# Predicted effects of sequence changes in a minibinder against a bacterial four helix bundle protein

The target is a four helix bundle protein from Bacteria.

Target sequence: MAEAAYEKLKFYQDICEIRRLIYRITERFAKTHLRLVSQMRDAARSAKQNIREGYKKGTVGEFSHSIRISLGSLEELSGDVEDCLEDGLISKDEFTQLSNLFKSADYMSRRYLESLYKMERAGTWKTPGSRNKKQPPVTFSRPERKQATSSNIR

Starting binder, an 87-residue minibinder: GAEDIIEAVREAFEKSSNPDEAWALLKKELKELIKEKGLTLEDFKEAKDILEKYVIKAGKSGKSYKEIFMGTIMVIAIINMIEEASQ

Structure prediction before any mutation:
């Protein structure tokens, strides 16, 4: 499969590493913890998949929304990881490794969300007097995709 | 400079049917342009800033901005790759 650009974003890479570690660490959990394991793996998977799906929609707002959903999944997972340490299910080293990744992913995602928020506000901002029709050309040339959509997706 | 990067983004989308094809073309073209033009990390950061302004301007005018925005993400991805390689 062709690589996609979002796979090179730092916060996405952090999320992928978190997911990989969660799957590996929870492999050793006793069967009495099957519900917890499923919950943690689902949260990790959700955090990763929402970035992919939001990217494919191709709008600032949808991508921003998807990142926020991913952060919610990471917050839930972070709480589970804290409980795992308290309950003796993971080592202090594993907790530290995951905590560093959570901090990195959260920091990088929120910084990116700030940039997206500025763009989203500009693109969805309701102004009195409505539409601004006087703009310098700002768009890419439209591809040869007829009338479907274009570089400014028109 | 940054203008070369922005033109490469525009051209990649013009030549492709979807964002994944555009990304593959962009990586190939920018690899050559870095060698030919001596593009720097600062050029990529400037291109990112300009593209973000284009997204904002298109959004304010009610025009579609999907390819410009995805192009912006692509430039950010390249910045990350460049920064990672310099570690």
């Amino acid at each position: 499969m062709a690589e996609a650009a979002y796979e090179k974003l730092k916060f996405y890479q952090d999320i992928c590493e978190i997911r990989r570690l969660i799957y590996r660490i929870t492999e050793r959990f006793a069967k009495t913890h099957l519900r917890l394991v499923s919950q943690m793996r689902d949260a990790a998977r959700s955090a990763k998949q929402n970035i992919r799906e939001g990217y494919k929609k191709g709008t600032v707002g949808e991508f921003s929304h998807s990142i926020r959903i991913s952060l919610g999944s990471l917050e839930e997972l972070s709480g589970d990881v804290e409980d795992c340490l308290e309950d003796g299910l993971i080592s202090k080293d594993e907790f530290t490794q995951l905590s560093n990744l959570f901090k990195s992913a959260d920091y990088m995602s929120r910084r990116y969300l700030e940039s997206l928020y500025k763009m989203e506000r500009a693109g969805t901002w309701k102004t009195p007097g409505s539409r601004n029709k006087k703009q310098p050309p700002v768009t890419f040339s439209r591809p040869e995709r007829k009338q479907a959509t274009s570089s400014n997706i028109r | 400079g940054a203008e070369d990067i922005i033109e490469a983004v525009r051209e990649a989308f013009e030549k492709s049917s979807n964002p994944d094809e555009a990304w593959a073309l962009l990586k190939k073209e920018l690899k050559e342009l870095i060698k030919e033009k001596g593009l720097t990390l600062e050029d990529f950061k400037e291109a990112k800033d300009i593209l973000e302004k284009y997204v904002i301007k298109a959004g304010k005018s009610g025009k579609s901005y999907k390819e410009i925005f995805m192009g912006t993400i692509m430039v950010i991805a390249i910045i990350n790759m460049i920064e990672e390689a310099s570690q």

Every structure and every binding effect described here was computed; nothing was measured in the laboratory.

## Helix 4 and its neighbors

The first mutant, V9I/M74E/I76L, was made on the starting binder, which served as the first template. It was far less likely to bind, by the model, so the template was kept. In the template, binder Val9 on helix 1 touched target Phe140, while Met74 and Ile76 on helix 4 lay against target Ala5 and against Leu9 and Tyr112. The mutant had no reliable predicted placement, so no new contacts can be described. M74E may have contributed, since it put a charged group where a nonpolar one had met alanine, but the three changes were not separated.

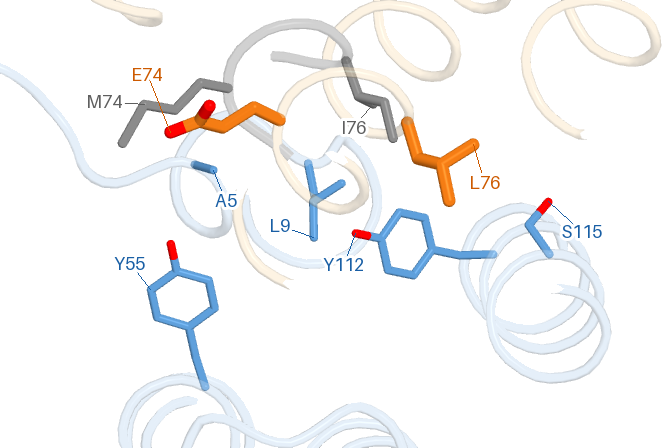
The M74E and I76L changes in the binder, with the old side chains in gray, the new ones in orange and target residues Ala5, Leu9, Tyr55, Tyr112 and Ser115 in blue. These views use one predicted model apiece and draw its polar contacts as dashes; the discussion ignores those that don't recur across predictions.

W23F/S64D/F69L changed helix 2, the loop before helix 4, and helix 4 itself. This mutant underperformed the template in silico, by a plain margin, and was not carried forward. Binder Trp23 had rested on target Ala4 and Ala5, and Ser64 had no steady partner. Phe69 was the most connected of the three, reaching target Gly58, Thr59, Val60, Phe63, Leu116 and Met119. The model again found no dependable pose. Replacing the Phe69 ring with a smaller, non-aromatic side chain could have weakened this cluster, although the result belongs to all three changes together.

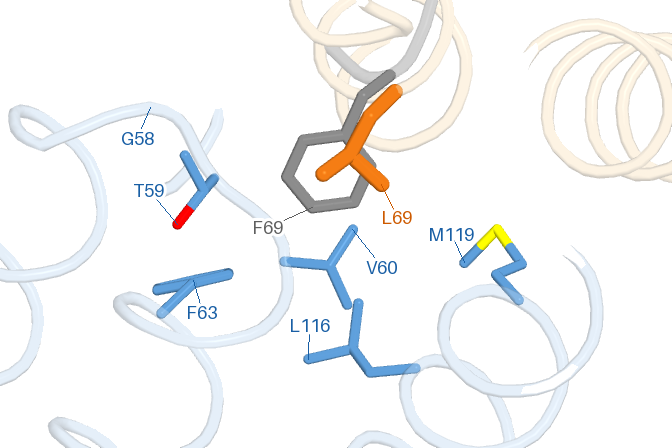
The F69L change in the binder, beside target residues Gly58, Thr59, Val60, Phe63, Leu116 and Met119.

I73F/N80R/E83A altered three positions along helix 4. It was computed to be strongly unfavorable, and the template stayed as it was. Ile73 had filled a nonpolar area formed by target Leu9, Tyr55 and Phe63. The side chain of Asn80 had hydrogen-bonded to the backbone of target Lys8 and touched Lys10, and Glu83 had formed a salt bridge with Lys10. The mutant's placement was too uncertain to read. One likely problem is N80R, which brought a positive charge toward two target lysines, but the other two changes could also have mattered.

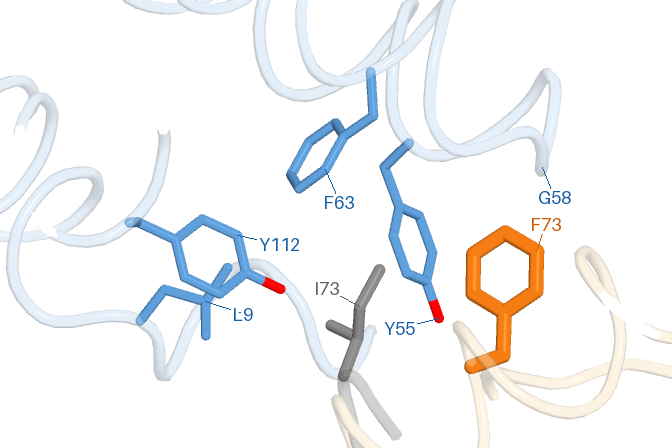
The I73F change, laid onto the earlier pose, near target residues Leu9, Tyr55, Gly58, Phe63 and Tyr112.

## Helix 3 and the outer edge

I56E was a single change on helix 3. The mutant was far less likely to bind, by the model, and the template was retained. Ile56 had been in contact with target Met119 and Ala122, both nonpolar. No trustworthy pose came back for the glutamate version. Because nothing else was altered, the predicted loss can be assigned to this position, and the probable reason is that a charged side chain is poorly suited to nonpolar neighbors.

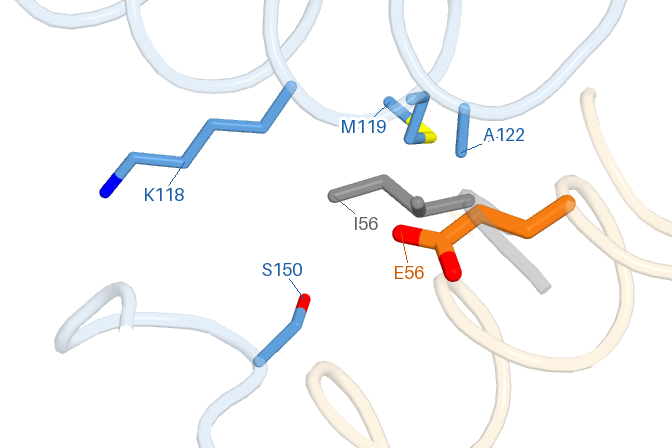
The I56E change in the binder, with target residues Lys118, Met119, Ala122 and Ser150.

E52D, also alone and on helix 3, was computed to be highly unfavorable, leaving the template in place. Glu52 had hydrogen-bonded to target Ser115 and lain against Met119. Aspartate carries the same charge but is one carbon shorter, so reach, rather than charge, is the likelier issue. That remains an inference, because the mutant's pose could not be resolved with confidence.

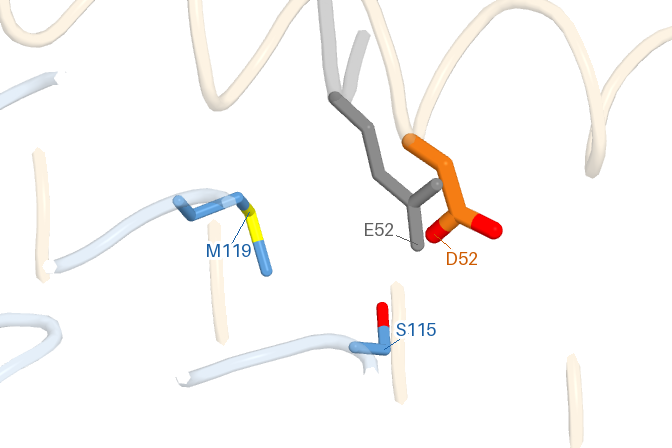
The E52D change, laid onto the earlier pose, beside target residues Ser115 and Met119.

E14S/K57R/E83D touched helices 1, 3 and 4. It performed about as well as the template in silico, and the template was not replaced. Glu14 had only grazed target Ser141, and Ser14 had no steady contact. Binder residue 57 had none as either lysine or arginine. Asp83 lost the salt bridge that Glu83 had made with target Lys10. The pose also shifted, so the near-tie does not show that each change was neutral by itself.

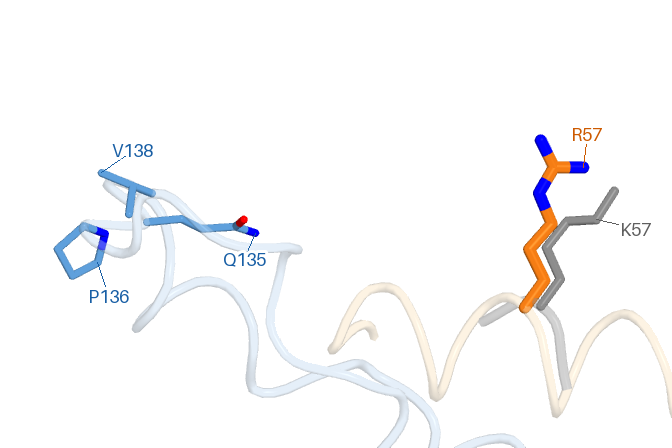
The K57R change in the binder, with nearby target residues Gln135, Pro136 and Val138.

## The helix 4 surface facing Tyr112

Y54D/M70V/N80E combined one change on helix 3 with two on helix 4. It outperformed the template in silico by a plain margin and became the new template. Position 54 had no steady target contact before or after. Val70 kept the contact with target Tyr55 but lost the one with Gly58. Glu80 touched Leu9, and its side chain hydrogen-bonded to Tyr112 and to the backbone of Lys10. An acid may suit this lysine-rich spot through charge attraction. The pose moved as well: binder Asp20 gained a salt bridge with target Lys56, the side chain of binder Lys66 gained a hydrogen bond to the backbone of target Lys57, and binder Ile73 lost Leu9. The gain cannot be credited to N80E alone.

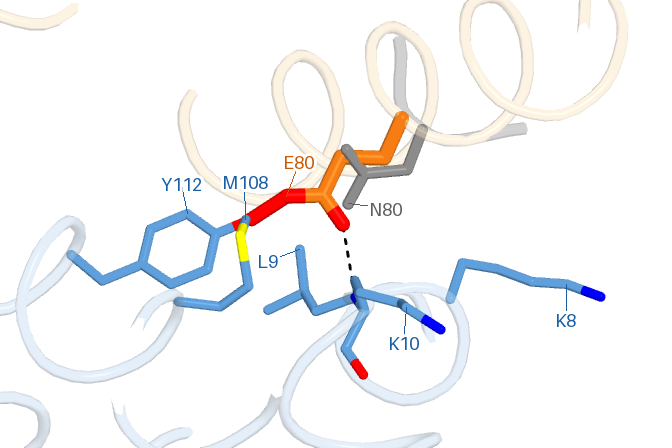
The N80E change in the binder, near target residues Lys8, Leu9, Lys10, Met108 and Tyr112.

S64D/T72H/I76H was built on that design. It was far more likely to bind, by the model, and replaced the template. Asp64 only brushed target Gln135 and Val138. Thr72 had no steady contact, whereas His72 hydrogen-bonded to Tyr112 and lay against both Tyr112 and Met119. His76 kept the Tyr112 contact that Ile76 had made. Aromatic histidines plausibly suit the tyrosine, but the three changes arrived together. Elsewhere, binder Asp20 and Trp23 picked up contacts with target Glu3, and Trp23 also reached Lys8. The Asp20 and Lys66 links to target Lys56 and Lys57 disappeared, as did the hydrogen bond from Glu80 to Tyr112.

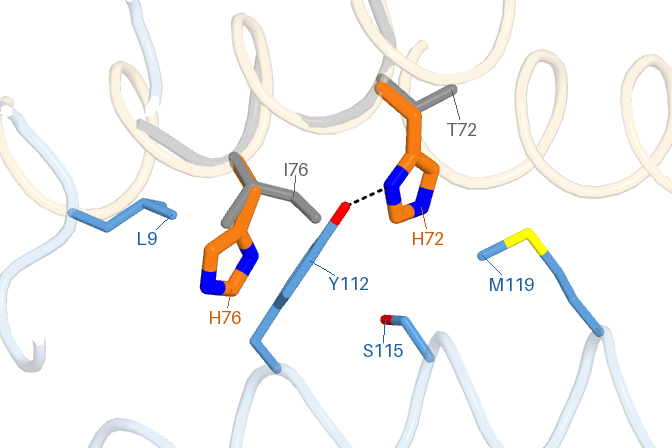
The T72H and I76H changes in the binder, with target residues Leu9, Tyr112, Ser115 and Met119.

## Position 23 and the middle of helix 4

W23F, made alone on helix 2, was computed to be favorable by a plain margin and was carried forward as the template. Trp23 had hydrogen-bonded to target Glu3 and touched Glu3, Ala4, Ala5 and Lys8. Phe23 gave up Glu3 but kept the other three, and binder Glu52 gained a contact with target Ser115. A smaller, fully nonpolar ring may simply fit better beside the two alanines.

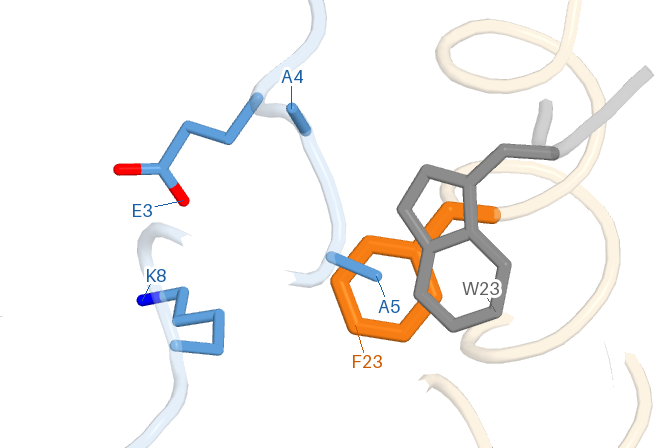
The W23F change in the binder, beside target residues Glu3, Ala4, Ala5 and Lys8.

H72T reversed one earlier change on its own. The mutant was far less likely to bind, by the model, and the template held. Thr72 still hydrogen-bonded to target Tyr112 and touched Leu116 and Met119, but it no longer lay against the tyrosine ring. Losing the aromatic side chain is the probable cause. Binder Phe23, Glu52 and Met74 also lost contacts with target Ala4, Ser115 and Ala5 respectively, while binder Ile6 gained Phe140.

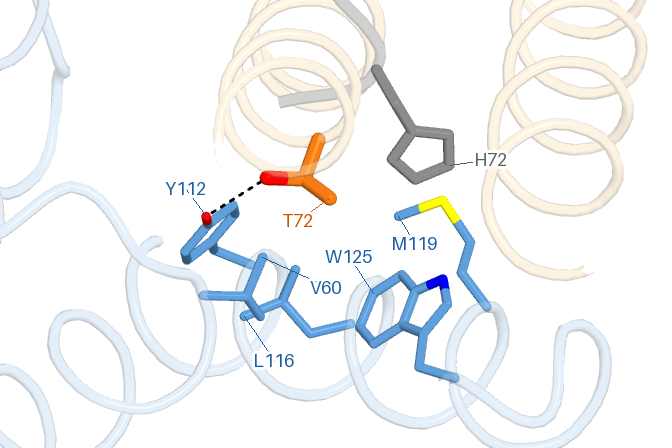
The H72T change in the binder, near target residues Val60, Tyr112, Leu116, Met119 and Trp125.

A77M put a much larger side chain on helix 4. By itself it was computed to be strongly unfavorable, so the template did not change. Both alanine and methionine touched target Lys8, so the direct contact does not explain the result. Binder Glu52 lost Ser115 and Met74 lost Ala5, while binder Ile50 gained Pro143. Crowding by the longer side chain could account for these losses.

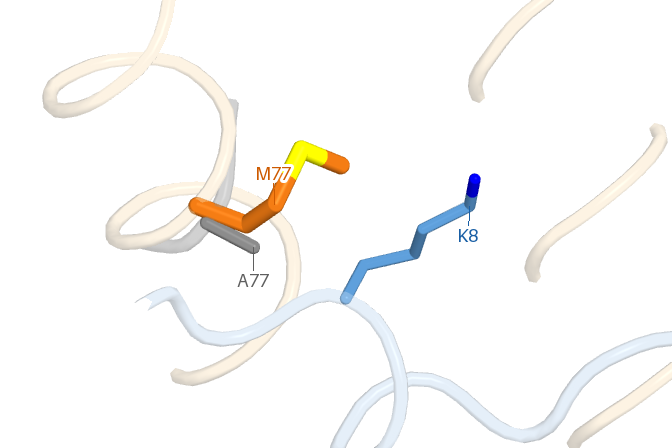
The A77M change in the binder, beside target residue Lys8.

F23Y differed from the template by a single hydroxyl group. It greatly underperformed in silico and was set aside. Tyr23 kept target Ala5 and Lys8 but lost Ala4; binder Glu52 also lost Ser115, and Phe69 lost Gly58. The added polar group may be unwelcome beside the alanines.

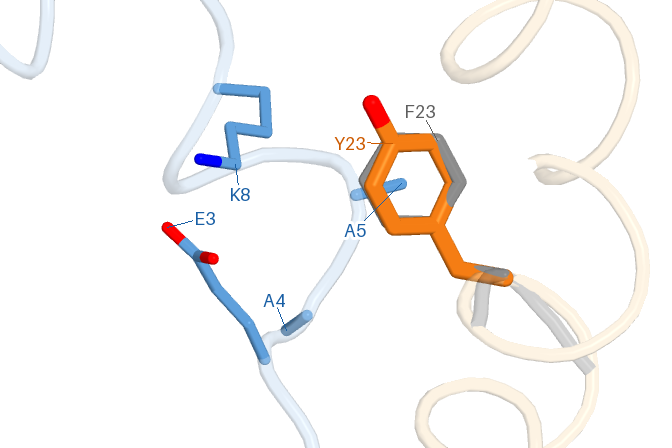
The F23Y change in the binder, with target residues Glu3, Ala4, Ala5 and Lys8.

F23L/G59A/D64E was less likely to bind than the template, by the model and by a plain margin, and the template stayed. Leu23 kept Ala4 and Ala5 but lost Lys8. Position 59 had no steady contact in either form, and residue 64 went from grazing target Pro128 to grazing Gln135 and Pro136. Binder Lys27 now sat near target Lys8, a like-charge pairing. Binder Ala77 gained Leu9, but Asp20, Glu52 and Phe69 lost Glu3, Ser115 and Gly58. Loss of the aromatic ring at position 23 may have contributed, though it was not isolated.

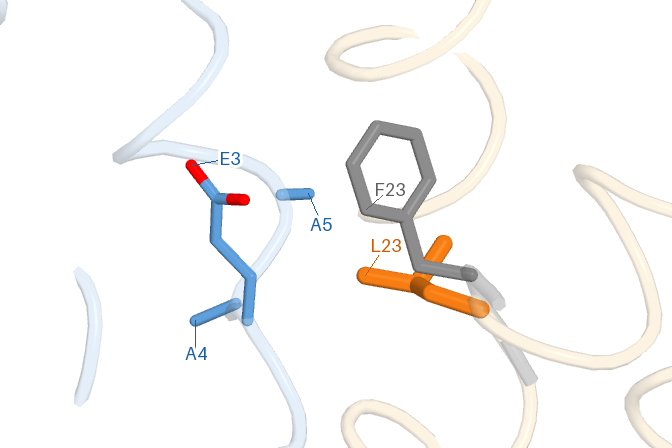
The F23L change in the binder, near target residues Glu3, Ala4 and Ala5.

## The loop before helix 4 and its surroundings

G59L/F69T/A77M was computed to be highly unfavorable, and the template remained. Gly59 had no steady target contact, Ala77 touched Lys8, and Phe69 still held its six-residue cluster. No credible pose was obtained. Threonine is smaller and more polar than phenylalanine, a poor match for that mostly nonpolar cluster, but A77M had already been unfavorable alone, so the blame cannot be divided.

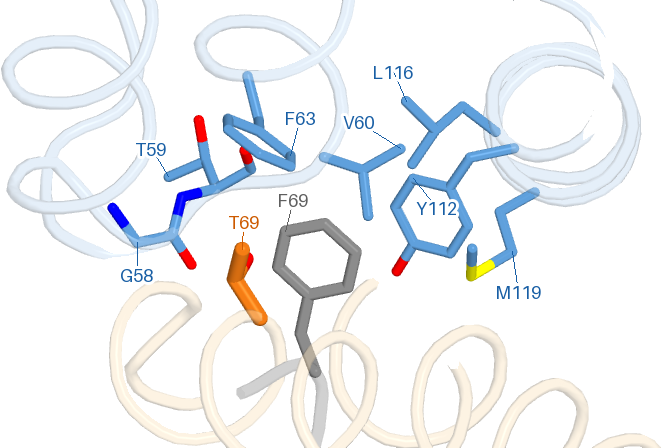
The F69T change, laid onto the earlier pose, with target residues Gly58, Thr59, Val60, Phe63, Tyr112, Leu116 and Met119.

D64E/Y65E/F69L fell far below the template in silico and was not adopted. Glu64 lost the faint touch on Pro128. Glu65 retained the contacts of Tyr65 with target Thr59 and Val60, including a side-chain hydrogen bond to the Val60 backbone. Leu69, by contrast, kept only Phe63 of the six residues Phe69 had reached, consistent with its smaller size. The pose shifted too, with binder Glu52 and Ile56 losing Ser115 and Met119, and Lys27 nearing Lys8.

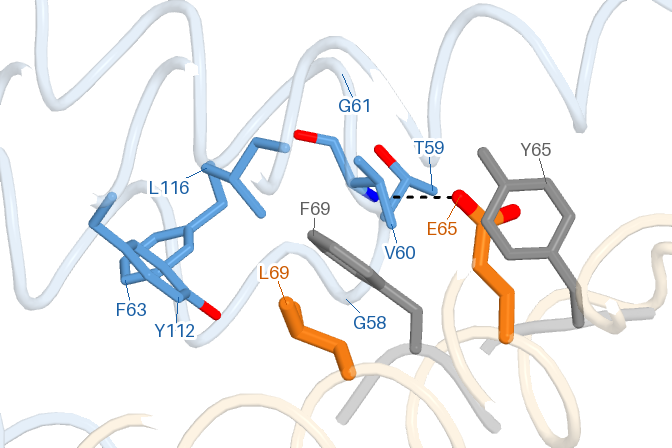
The Y65E and F69L changes in the binder, near target residues Gly58, Thr59, Val60, Gly61, Phe63, Tyr112 and Leu116.

V70I, a single change on helix 4, was predicted to bind about as well as the template, which was kept. Valine and isoleucine both touched target Tyr55. They are similar nonpolar side chains, so a small difference is unsurprising.

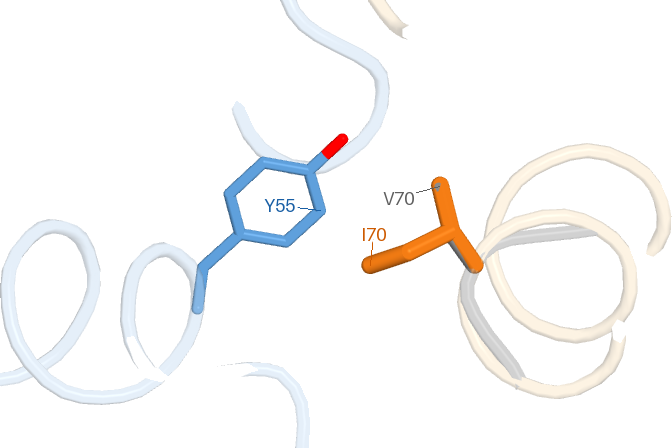
The V70I change in the binder, beside target residue Tyr55.

E21Y/G59L/Y65N was far less likely to bind, by the model, and the template stood. Residue 21 grazed target Ala2 in both forms. Leu59 gained Met119 and Gly123, yet Asn65 only skimmed Gly58, losing Thr59 and Val60. Replacing the large Tyr65 ring may have hurt, but the pose shifted and the changes were not separated. Binder Asp54 gained Phe140, while Glu52, Ile73 and Glu83 lost Ser115, Tyr112 and a salt bridge with Arg111.

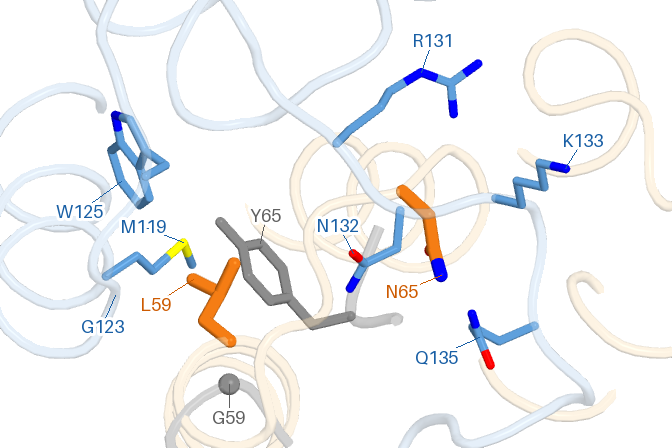
The G59L and Y65N changes in the binder, with target residues Met119, Gly123, Trp125, Arg131, Asn132, Lys133 and Gln135.

The overall best design was therefore the W23F mutant, which carried Y54D/M70V/N80E and S64D/T72H/I76H as well. It was far more likely to bind than the starting binder, by the model, and its predicted interface was confident.

Final binder: GAEDIIEAVREAFEKSSNPDEAFALLKKELKELIKEKGLTLEDFKEAKDILEKDVIKAGKSGKDYKEIFVGHIMVHAIIEMIEEASQ

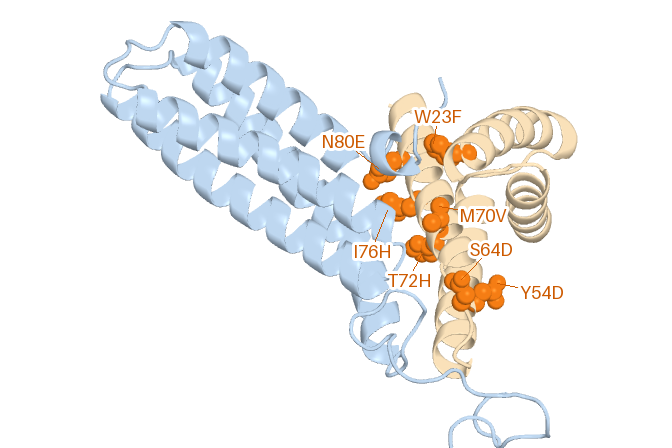
The whole final complex, with the target in pale blue, the binder in pale orange and the side chains that differ from the start as orange spheres.

## What this target wants from a binder

The predictions favor a nonpolar aromatic side chain at position 23, against target Ala4, Ala5 and Lys8: phenylalanine outperformed both tryptophan and tyrosine in single changes, and leucine fell short only in a combination. On helix 4, they favor histidine over threonine at position 72, facing Tyr112 and Met119. Histidine at 76 and glutamate at 80 belong to the best design, but neither was tested alone.

Phenylalanine at 69 appears to anchor the cluster from Gly58 to Phe63 with Leu116 and Met119; every mutant that replaced it did worse, always alongside other changes. Position 70 accepts valine or isoleucine. On helix 3, the predictions favor a nonpolar residue at 56 and the full length of glutamate at 52. They advise against a charge at 56, a shortened acid at 52 and a bulky methionine at 77. More tentatively, they caution against a positive charge at 80, near Lys8 and Lys10, and against giving up Tyr65 in the loop.